The target is a deazaflavin-dependent nitroreductase-family oxidoreductase from Mycobacteriales: MPVSEVKHVNEAVIAEFRANAGKVGGILDGIPVVLLHHTGAKTGQPRITPLCLFELGDRRFVPGSFSGRPIDPAWVHNVRAHPDIRAEIGTHTYTATARELPTTERDPIFNQLAETIPTYAQYQARTERVIPIFELTNLRRIDN

The starting binder is a 112-residue nanobody, numbered sequentially along its chain: EVQLVESGGGLVQAGGSLRLSCVASGITLDGNILAWYRQPPGNERDWVATIFSKTPLYADSVKGRFTVSRDNAKNTLYLQMNSLEPEDTATYYCWDYLNRIWGQGTLVTVSS

This is the structural model for those sequences.
């Protein structure tokens, strides 16, 4: 798939999110979404990536699945370098810290994600890479 | 077999209008991420418009002139093109993001 096509898919998801109070339809219907604002690890440039948001009680997680590809997505490298991020959830914007889960914590959470959305089991099966999970911690609302 | 077939292209004078259709078979368009792209002569394919769920998104060059829509009952994606300019001359393709399928294309020629 051309790079421009991937870019426009993300732009379309962001537009849908913002037009519908944080709800995204189509293939993402019924799946919570977060707009992750992160900083390029090498470039310092601001970036926004829509991600599936896995909620478990009051805890919030984002998997770095990259559709089961053998490399981490760029946002994973970026949040490792710059863990203080912003998140759009629903109609609100928050500051938060992206904490990478250690393996003993990651594995049970991933299993619950895969039970809820079976596609994630397929993603993990496609790769030897252990798909990382980040928890969004210390959420503080910053919009009016 | 999954196919996307564009139609409605042709020769039109500048300022005119044209409606393109993309008929899908072997899939339903409901719930898909669908787009129109165009390839001007001698150039790469350029993004024109995407419809995600119910929200359209347009390239700056076509905003206000083009409208993307779909009719799920007819399994058809549309591109209404108004106020056409010579720079809109291109082969127009529909694209299905979920199935990663291009149509065969339909040629639009805008004469001055």
């Amino acid at each position: 798939m051309p790079v421009s096509e991937v870019k426009h898919v993300n732009e379309a998801v962001i537009a849908e999110f913002r037009a519908n109070a944080g709800k995204v339809g189509g293939i993402l219907d019924g799946i919570p979404v977060v707009l992750l604002h992160h900083t390029g690890a090498k470039t310092g440039q601001p970036r926004i990536t829509p991600l599936c948001l896995f909620e478990l009680g009051d805890r919030r997680f984002v998997p770095g699945s990259f559709s089961g590809r053998p490399i981490d997505p760029a946002w994973v490298h970026n949040v490792r370098a710059h863990p203080d991020i912003r998140a759009e959830i629903g109609t609100h914007t928050y500051t938060a810290t992206a904490r990478e889960l250690p393996t003993t914590e990651r594995d049970p959470i991933f299993n619950q994600l895969a039970e809820t959305i079976p596609t994630y089991a397929q993603y993990q099966a496609r790769t030897e890479r252990v798909i990382p999970i980040f928890e969004l911690t210390n959420l503080r609302r910053i919009d009016n | 077999e999954v196919q996307l077939v564009e139609s409605g292209g042709g020769l039109v004078q500048a300022g005119g209008s044209l409606r393109l259709s993309c008929v899908a078979s072997g899939i339903t368009l409901d719930g898909n991420i669908l787009a129109w792209y165009r390839q001007p002569p001698g150039n790469e394919r350029d993004w024109v418009a995407t419809i995600f769920s119910k929200t359209p998104l347009y390239a700056d060059s076509v905003k206000g002139r083009f409208t993307v829509s779909r009719d799920n009952a007819k399994n058809t994606l549309y591109l209404q093109m108004n106020s056409l300019e010579p720079e809109d001359t291109a082969t127009y393709y529909c694209w299905d993001y979920l199935n990663r399928i291009w149509g065969q294309g339909t040629l639009v020629t805008v004469s001055s």

The site comprises the target's N-terminus, first helix and following loop. Binder CDR2 lies along target Glu11 to Glu16, while CDR3 and the framework meet the helix's start. Below, target residues are marked as such, and all others are the binder's. Every structure and outcome here is computed, and none has been verified by experiment. Each design builds on the current lead, initially the starting binder.

Design 1 combines G31P, S53V, W95Y and R100K. Ser53 hydrogen-bonds to target Glu16, Trp95 rests on target Glu5, and Gly31 and Arg100 only graze the site. Is the target predicted to be held more firmly?

Prediction: No, less firmly, and no reliable pose emerges. Valine's side chain cannot hydrogen-bond, which may contribute, but no substitution is isolated.

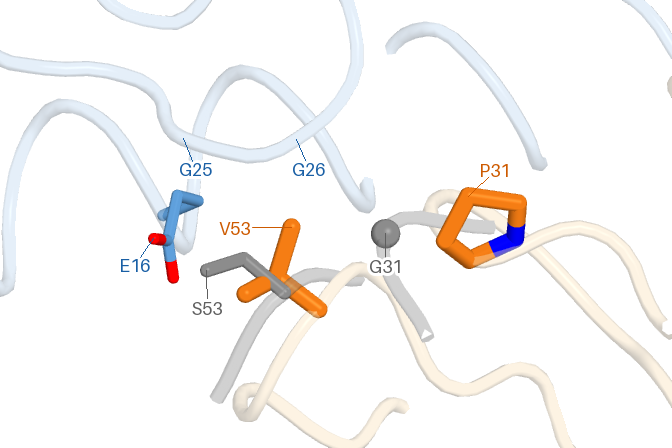
S53V and G31P near target Glu16, Gly25 and Gly26, with old side chains gray, new ones orange and target residues blue. Throughout, dashed lines are the polar contacts of just the one model drawn; the text goes by what most predictions agree on, which may be fewer bonds.

Design 2 makes K54R, T55P, L57V and W95Y. Lys54 brushes target Glu16, Thr55 hydrogen-bonds to it, Leu57 lies against target Glu11 and Ala12, and Trp95 meets target Glu5. True or false: predicted binding weakens.

Prediction: True, and the binder's placement becomes uncertain. Proline removes a hydroxyl and a backbone NH beside the acidic side chain, one possible cause.

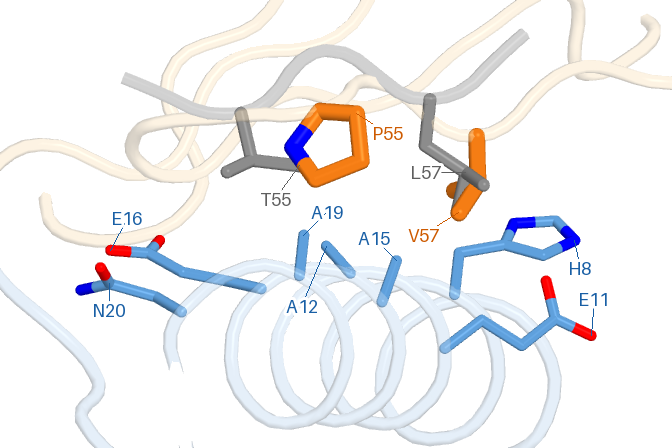
T55P and L57V beside target Glu11, Ala12, Ala15 and Glu16.

Design 3 introduces T50E, L57Y, Y97H and R100L. Thr50 and Leu57 border target Ala12, Tyr97 covers target Met1, Glu5 and Val9, and Arg100 skims target Met1. How does predicted affinity change?

Prediction: It falls sharply, leaving no dependable pose. A charge and a bulky ring may both fit poorly against a small alanine.

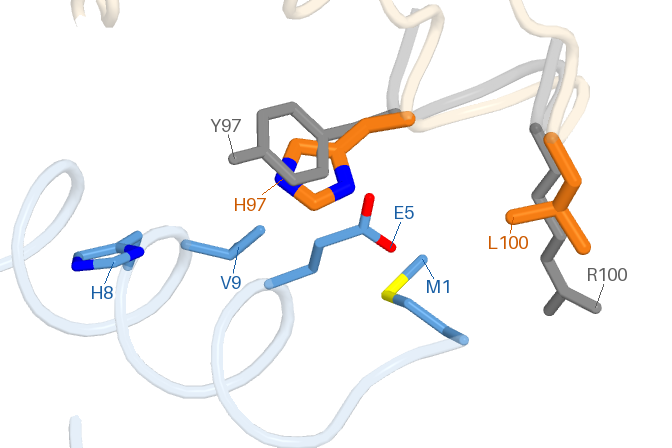
Y97H and R100L, laid onto the earlier pose, near target Met1, Glu5 and Val9.

Design 4 pairs K54R, at the fringe of target Glu16, with Y97R, replacing the ring over target Met1, Glu5 and Val9. Does it gain or lose predicted affinity?

Prediction: It loses affinity and cannot be placed confidently. Despite the nearby glutamate, arginine may suit the greasy methionine and valine poorly.

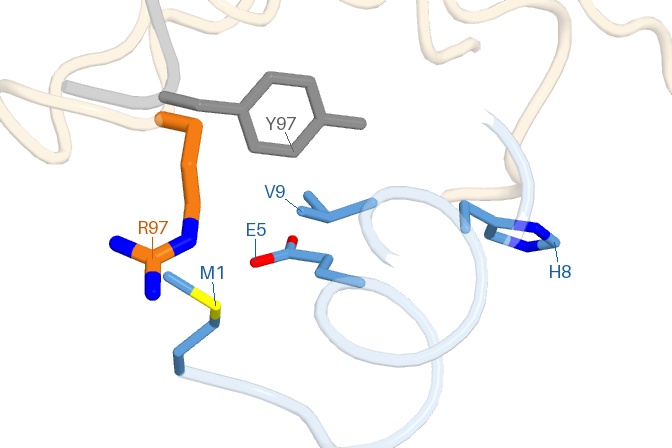
Y97R near target Met1, Glu5, His8 and Val9.

Design 5 changes that same tyrosine alone, through Y97V. What is the expected consequence for binding?

Prediction: None. Val97 still touches target Met1 and Glu5 but not Val9, and Phe52 leaves target Gly25. A small nonpolar group apparently suffices at 97.

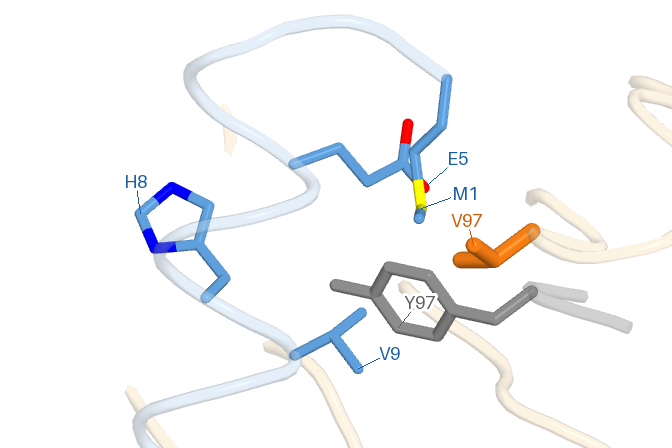
Y97V near target Met1, Glu5, His8 and Val9.

Design 6 makes L98H, where leucine leans on target Ile27. How would you rate its modelled effect on binding?

Prediction: Neutral, most likely. His98 finds no lasting partner and Tyr97 slips off target Glu5, suggesting that the leucine contact contributes little.

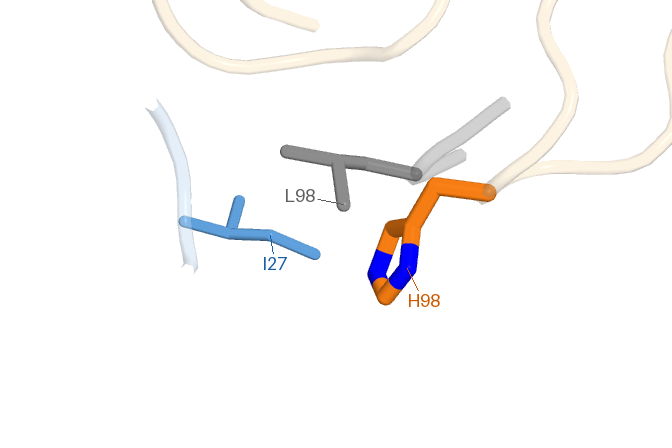
L98H beside target Ile27.

Design 7 combines T55P and L98I. Thr55 sits against target Ala15 and hydrogen-bonds to target Glu16, while Leu98 meets target Ile27. Is the predicted grip firmer?

Prediction: No, it is looser, with no trustworthy pose. Since position 98 tolerates histidine, proline is the likelier cause, as in design 2, perhaps by distorting CDR2.

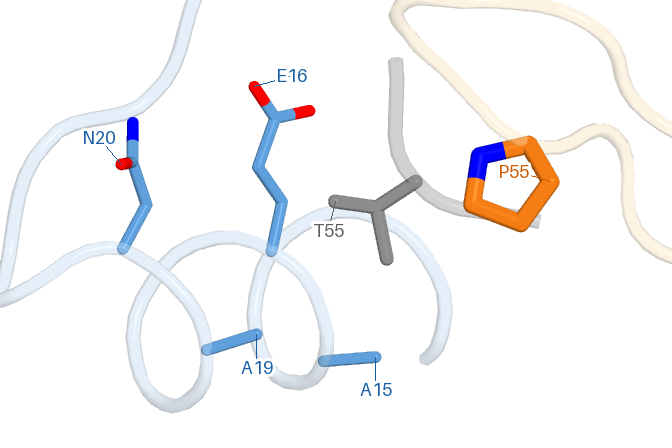
T55P near target Ala15, Glu16, Ala19 and Asn20.

Design 8 makes only L57V, shortening the side chain against target Glu11 and Ala12. True or false: predicted binding weakens.

Prediction: False, it becomes much stronger, and this is now the current lead. Val57 keeps the same partners. Thr50 reaches target His8, Phe52 reaches target Val9, and the Ser53 backbone bonds to target Glu16, although Thr55 loses its hydrogen bond and Phe52 leaves target Gly25. The shorter side chain probably lets CDR2 settle against the helix, a benefit masked in design 2.

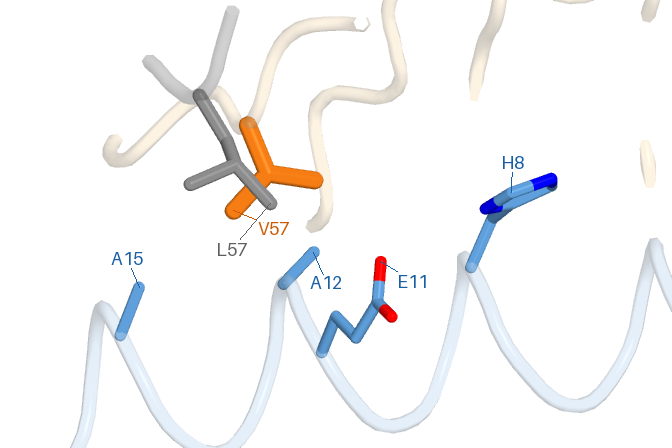
L57V beside target His8, Glu11, Ala12 and Ala15.

Design 9 makes S53D and V57I. Ser53 hydrogen-bonds to target Glu16 and Gly26, and Val57 rests on target Glu11 and Ala12. What happens to predicted affinity?

Prediction: It falls. Asp53 puts a negative charge near target Glu16, making repulsion a plausible cause. Ile57 adds contact with target His8, but Thr50 loses it, and Phe52 leaves target Val9 and Ile27.

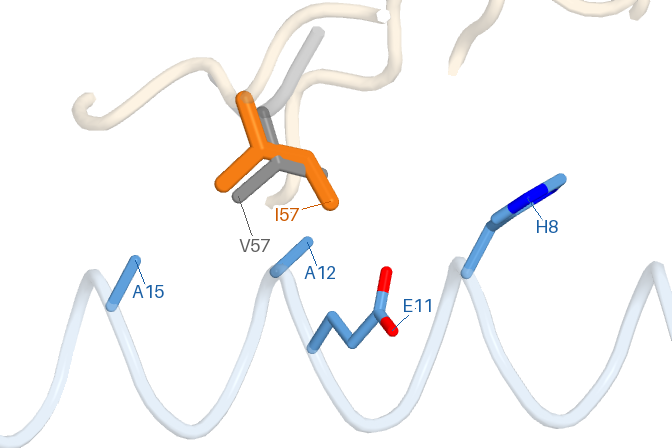
V57I beside target His8, Glu11, Ala12 and Ala15.

Design 10 pairs N32L with F52V. Asn32 has no regular partner, whereas Phe52 spans target Val9, Ala12, Val13, Val24, Ile27 and Leu28. Is predicted affinity gained or lost?

Prediction: Gained, making this the current lead. Val52 touches only target Ala12 and Val13, and Leu32 stays clear. However, Ile33 now meets target Ile27, Thr50 meets target Ala12, and Arg100 forms a salt bridge with target Glu5. Removing the ring may let its neighbors approach, though Leu32 could help indirectly.

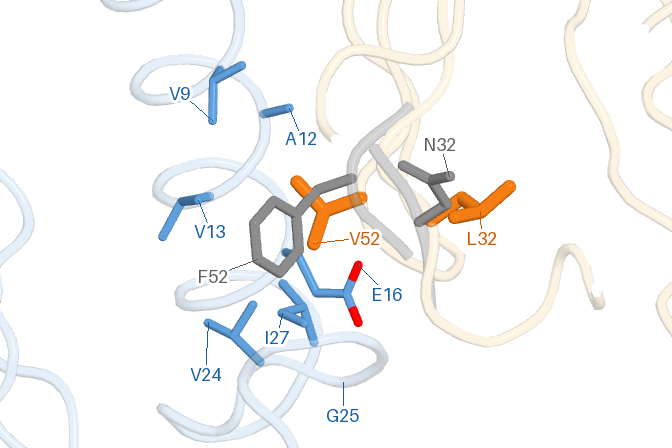
F52V and N32L near target Val9, Ala12, Val13, Val24 and Ile27.

Design 11 makes T50L, K54F, V57Y and R100Y. Thr50 and Val57 flank target Ala12, the Lys54 backbone bonds to target Glu16, and Arg100 pairs with target Glu5. What verdict describes the expected effect on binding?

Prediction: Decline. The binder shifts. Tyr100 hydrogen-bonds to target Glu5 and Arg69, and Leu50 adds target Val9, but Tyr57 loses target Glu11 and the backbone bonds from 53 and 54 to target Glu16 disappear. Added bulk probably displaces CDR2.

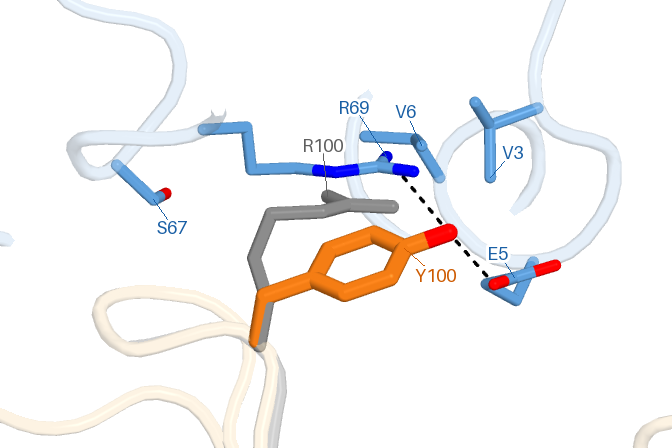
R100Y near target Glu5, Ser67 and Arg69, with the old binder laid onto the new pose.

Design 12 combines Y97F and N99H. Tyr97 lies on target Glu5 and Val9, while Asn99 has no consistent contact. How do you rate the pair for predicted binding?

Prediction: Harmful, most likely. Phe97 additionally reaches target Met1 and Val6, and His99 remains unengaged. The Arg100 salt bridge is lost, which may outweigh the extra packing.

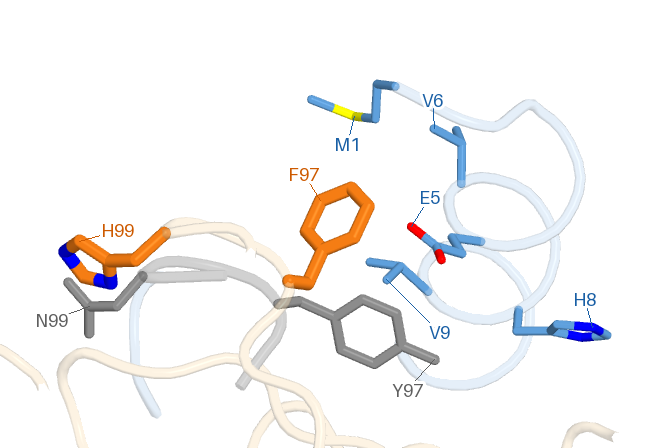
Y97F and N99H near target Met1, Glu5, Val6 and Val9.

Design 13 makes L29V, V52F, V57L and Y97F. Leu29 has no stable partner, Val52 and Val57 sit around target Ala12, and Tyr97 covers target Glu5 and Val9. Is the target modelled as more firmly bound?

Prediction: No, far less firmly, without a credible pose. Restoring the larger residues at 52 and 57 plausibly crowds the helix, though other substitutions accompany them.

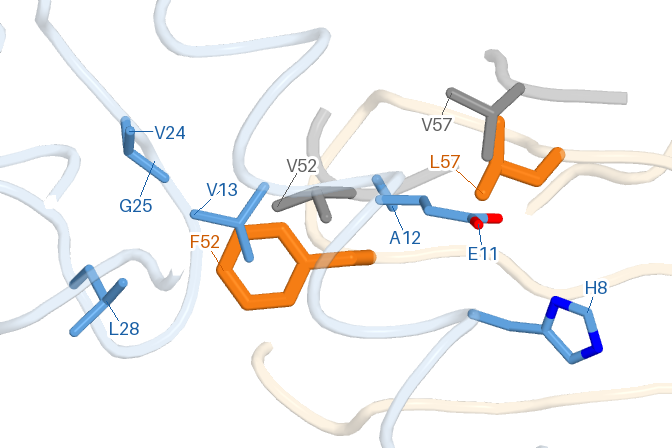
V52F and V57L near target Glu11, Ala12, Val13 and Leu28.

Design 14 makes K54F alone, where lysine bonds to target Glu16 through its backbone. True or false: predicted binding weakens.

Prediction: False; it barely shifts. Phe54 keeps that bond and rests against target Glu16 and Asn20. A backbone interaction need not depend on the side chain, so lysine's charge seems dispensable.

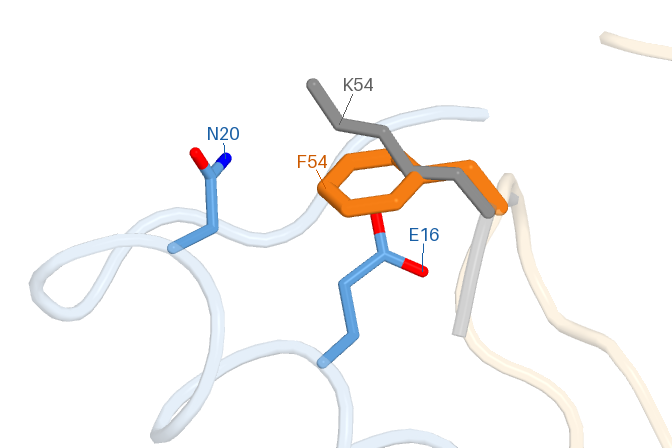
K54F beside target Glu16 and Asn20.

Design 15 pairs Y97F with R100N. Tyr97 touches target Glu5 and Val9, and Arg100 is salt-bridged to target Glu5. Describe the change in predicted affinity.

Prediction: It falls. Phe97 again extends to target Met1 and Val6, and Tyr37 hydrogen-bonds to target Glu5, but Asn100 makes no steady contact. As in design 12, the missing salt bridge may matter in this setting.

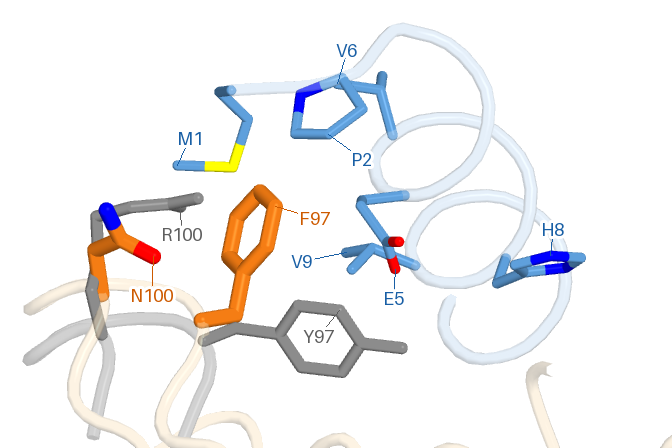
Y97F and R100N near target Met1, Glu5, Val6 and Val9.

Design 16 reverses a CDR1 charge with D30K, where aspartate only grazes target Gly26. Does it gain or lose predicted affinity?

Prediction: Neither; affinity is about the same. Lys30 is equally peripheral, probably too exposed for its charge to count.

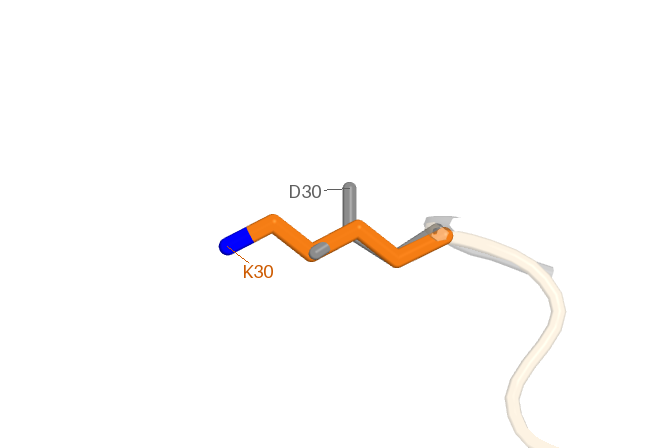
D30K, with no target residue close enough to be drawn.

Design 17 combines S53N, P56V, Y97F and R100N. Ser53 touches target Gly25 and bonds through its backbone to target Glu16, Pro56 has no regular partner, Tyr97 lies on target Glu5 and Val9, and Arg100 pairs with target Glu5. What is expected for binding?

Prediction: Improvement, and this becomes the current lead. Asn53 hydrogen-bonds to and lies against target Glu16, Phe97 covers target Met1 and Val9, and Gly31 forms a backbone-to-backbone bond with target Ile27. Val56 stays clear, and the Arg100 salt bridge and Lys54 backbone bond are gone. Only S53N and P56V separate this from design 15, so together they account for the turnaround. The neutral amide probably suits the glutamate, while removing proline may relax the loop.

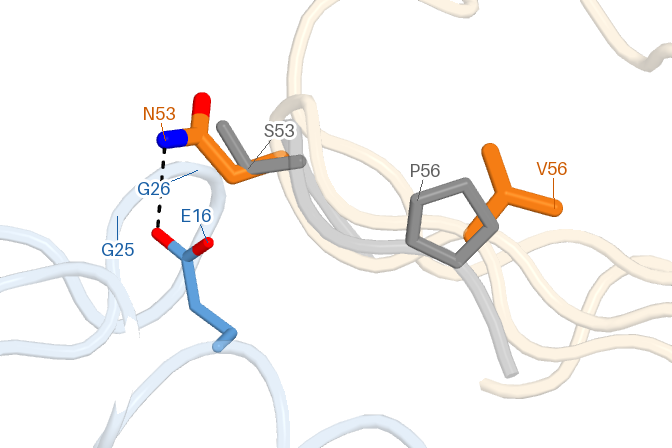
S53N and P56V near target Glu16, Gly25 and Gly26.

Design 18 makes G31D, I33A, T55V and V57G. Gly31 bonds to the target Ile27 backbone, Ile33 touches target Val9 and Ile27, Thr55 hydrogen-bonds to target Glu16, and Val57 meets target Ala12. How would you rate its predicted effect on binding?

Prediction: Very harmful, most likely. The pose moves, Asp31 and Val55 lack their predecessors' hydrogen bonds, Ala33 loses target Ile27, and Gly57 no longer holds the helix. These losses probably add up.

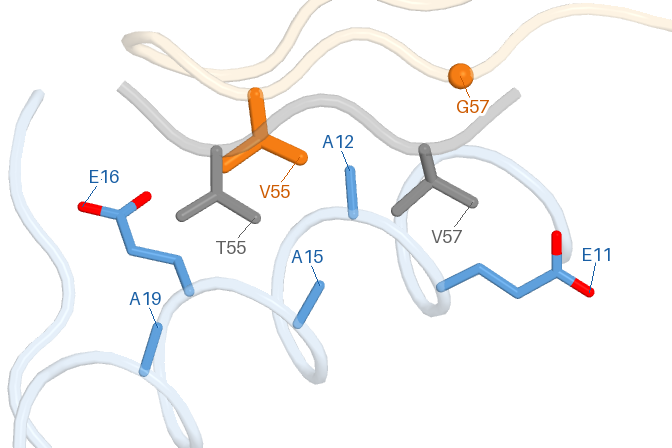
T55V and V57G near target Glu11, Ala12, Ala15 and Glu16.

Design 17 is the best overall, with a confidently modelled interface and far stronger predicted binding than the start. It carries N32L, F52V, S53N, P56V, L57V, Y97F and R100N: EVQLVESGGGLVQAGGSLRLSCVASGITLDGLILAWYRQPPGNERDWVATIVNKTVVYADSVKGRFTVSRDNAKNTLYLQMNSLEPEDTATYYCWDFLNNIWGQGTLVTVSS

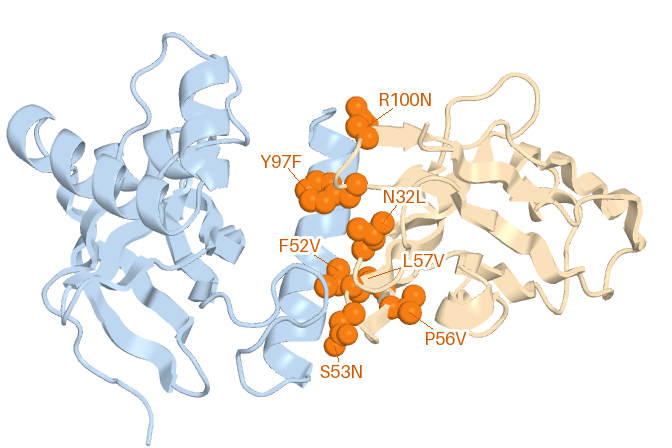
The final complex, with the target pale blue, the binder pale orange and side chains that differ from the start as orange spheres.

The predictions favor a compact CDR2 against the target's first helix. Valine at 57 has the clearest support, with Val52 and Thr50 joining it around target Ala12; designs with bulkier residues here, or glycine at 57, fare worse. Target Glu16 appears to want neutral hydrogen-bond donors, such as Asn53 and Thr55, so aspartate at 53 and proline at 55 look best avoided. Gly31 and Ile33 hold target Ile27.

At the helix's start, the favored design sets Trp95 and Phe97 against target Met1 and Val9, with 97 seeming to prefer uncharged, hydrophobic side chains. Framework Trp47 covers target His8, while Tyr37, Trp102 and a salt bridge from Arg45 engage target Glu5, leaving Arg100 dispensable in this design. Positions 30, 54 and 98 tolerate the single substitutions tried. Overall, the predictions reward a close fit to the helix more than large side chains with extra contacts.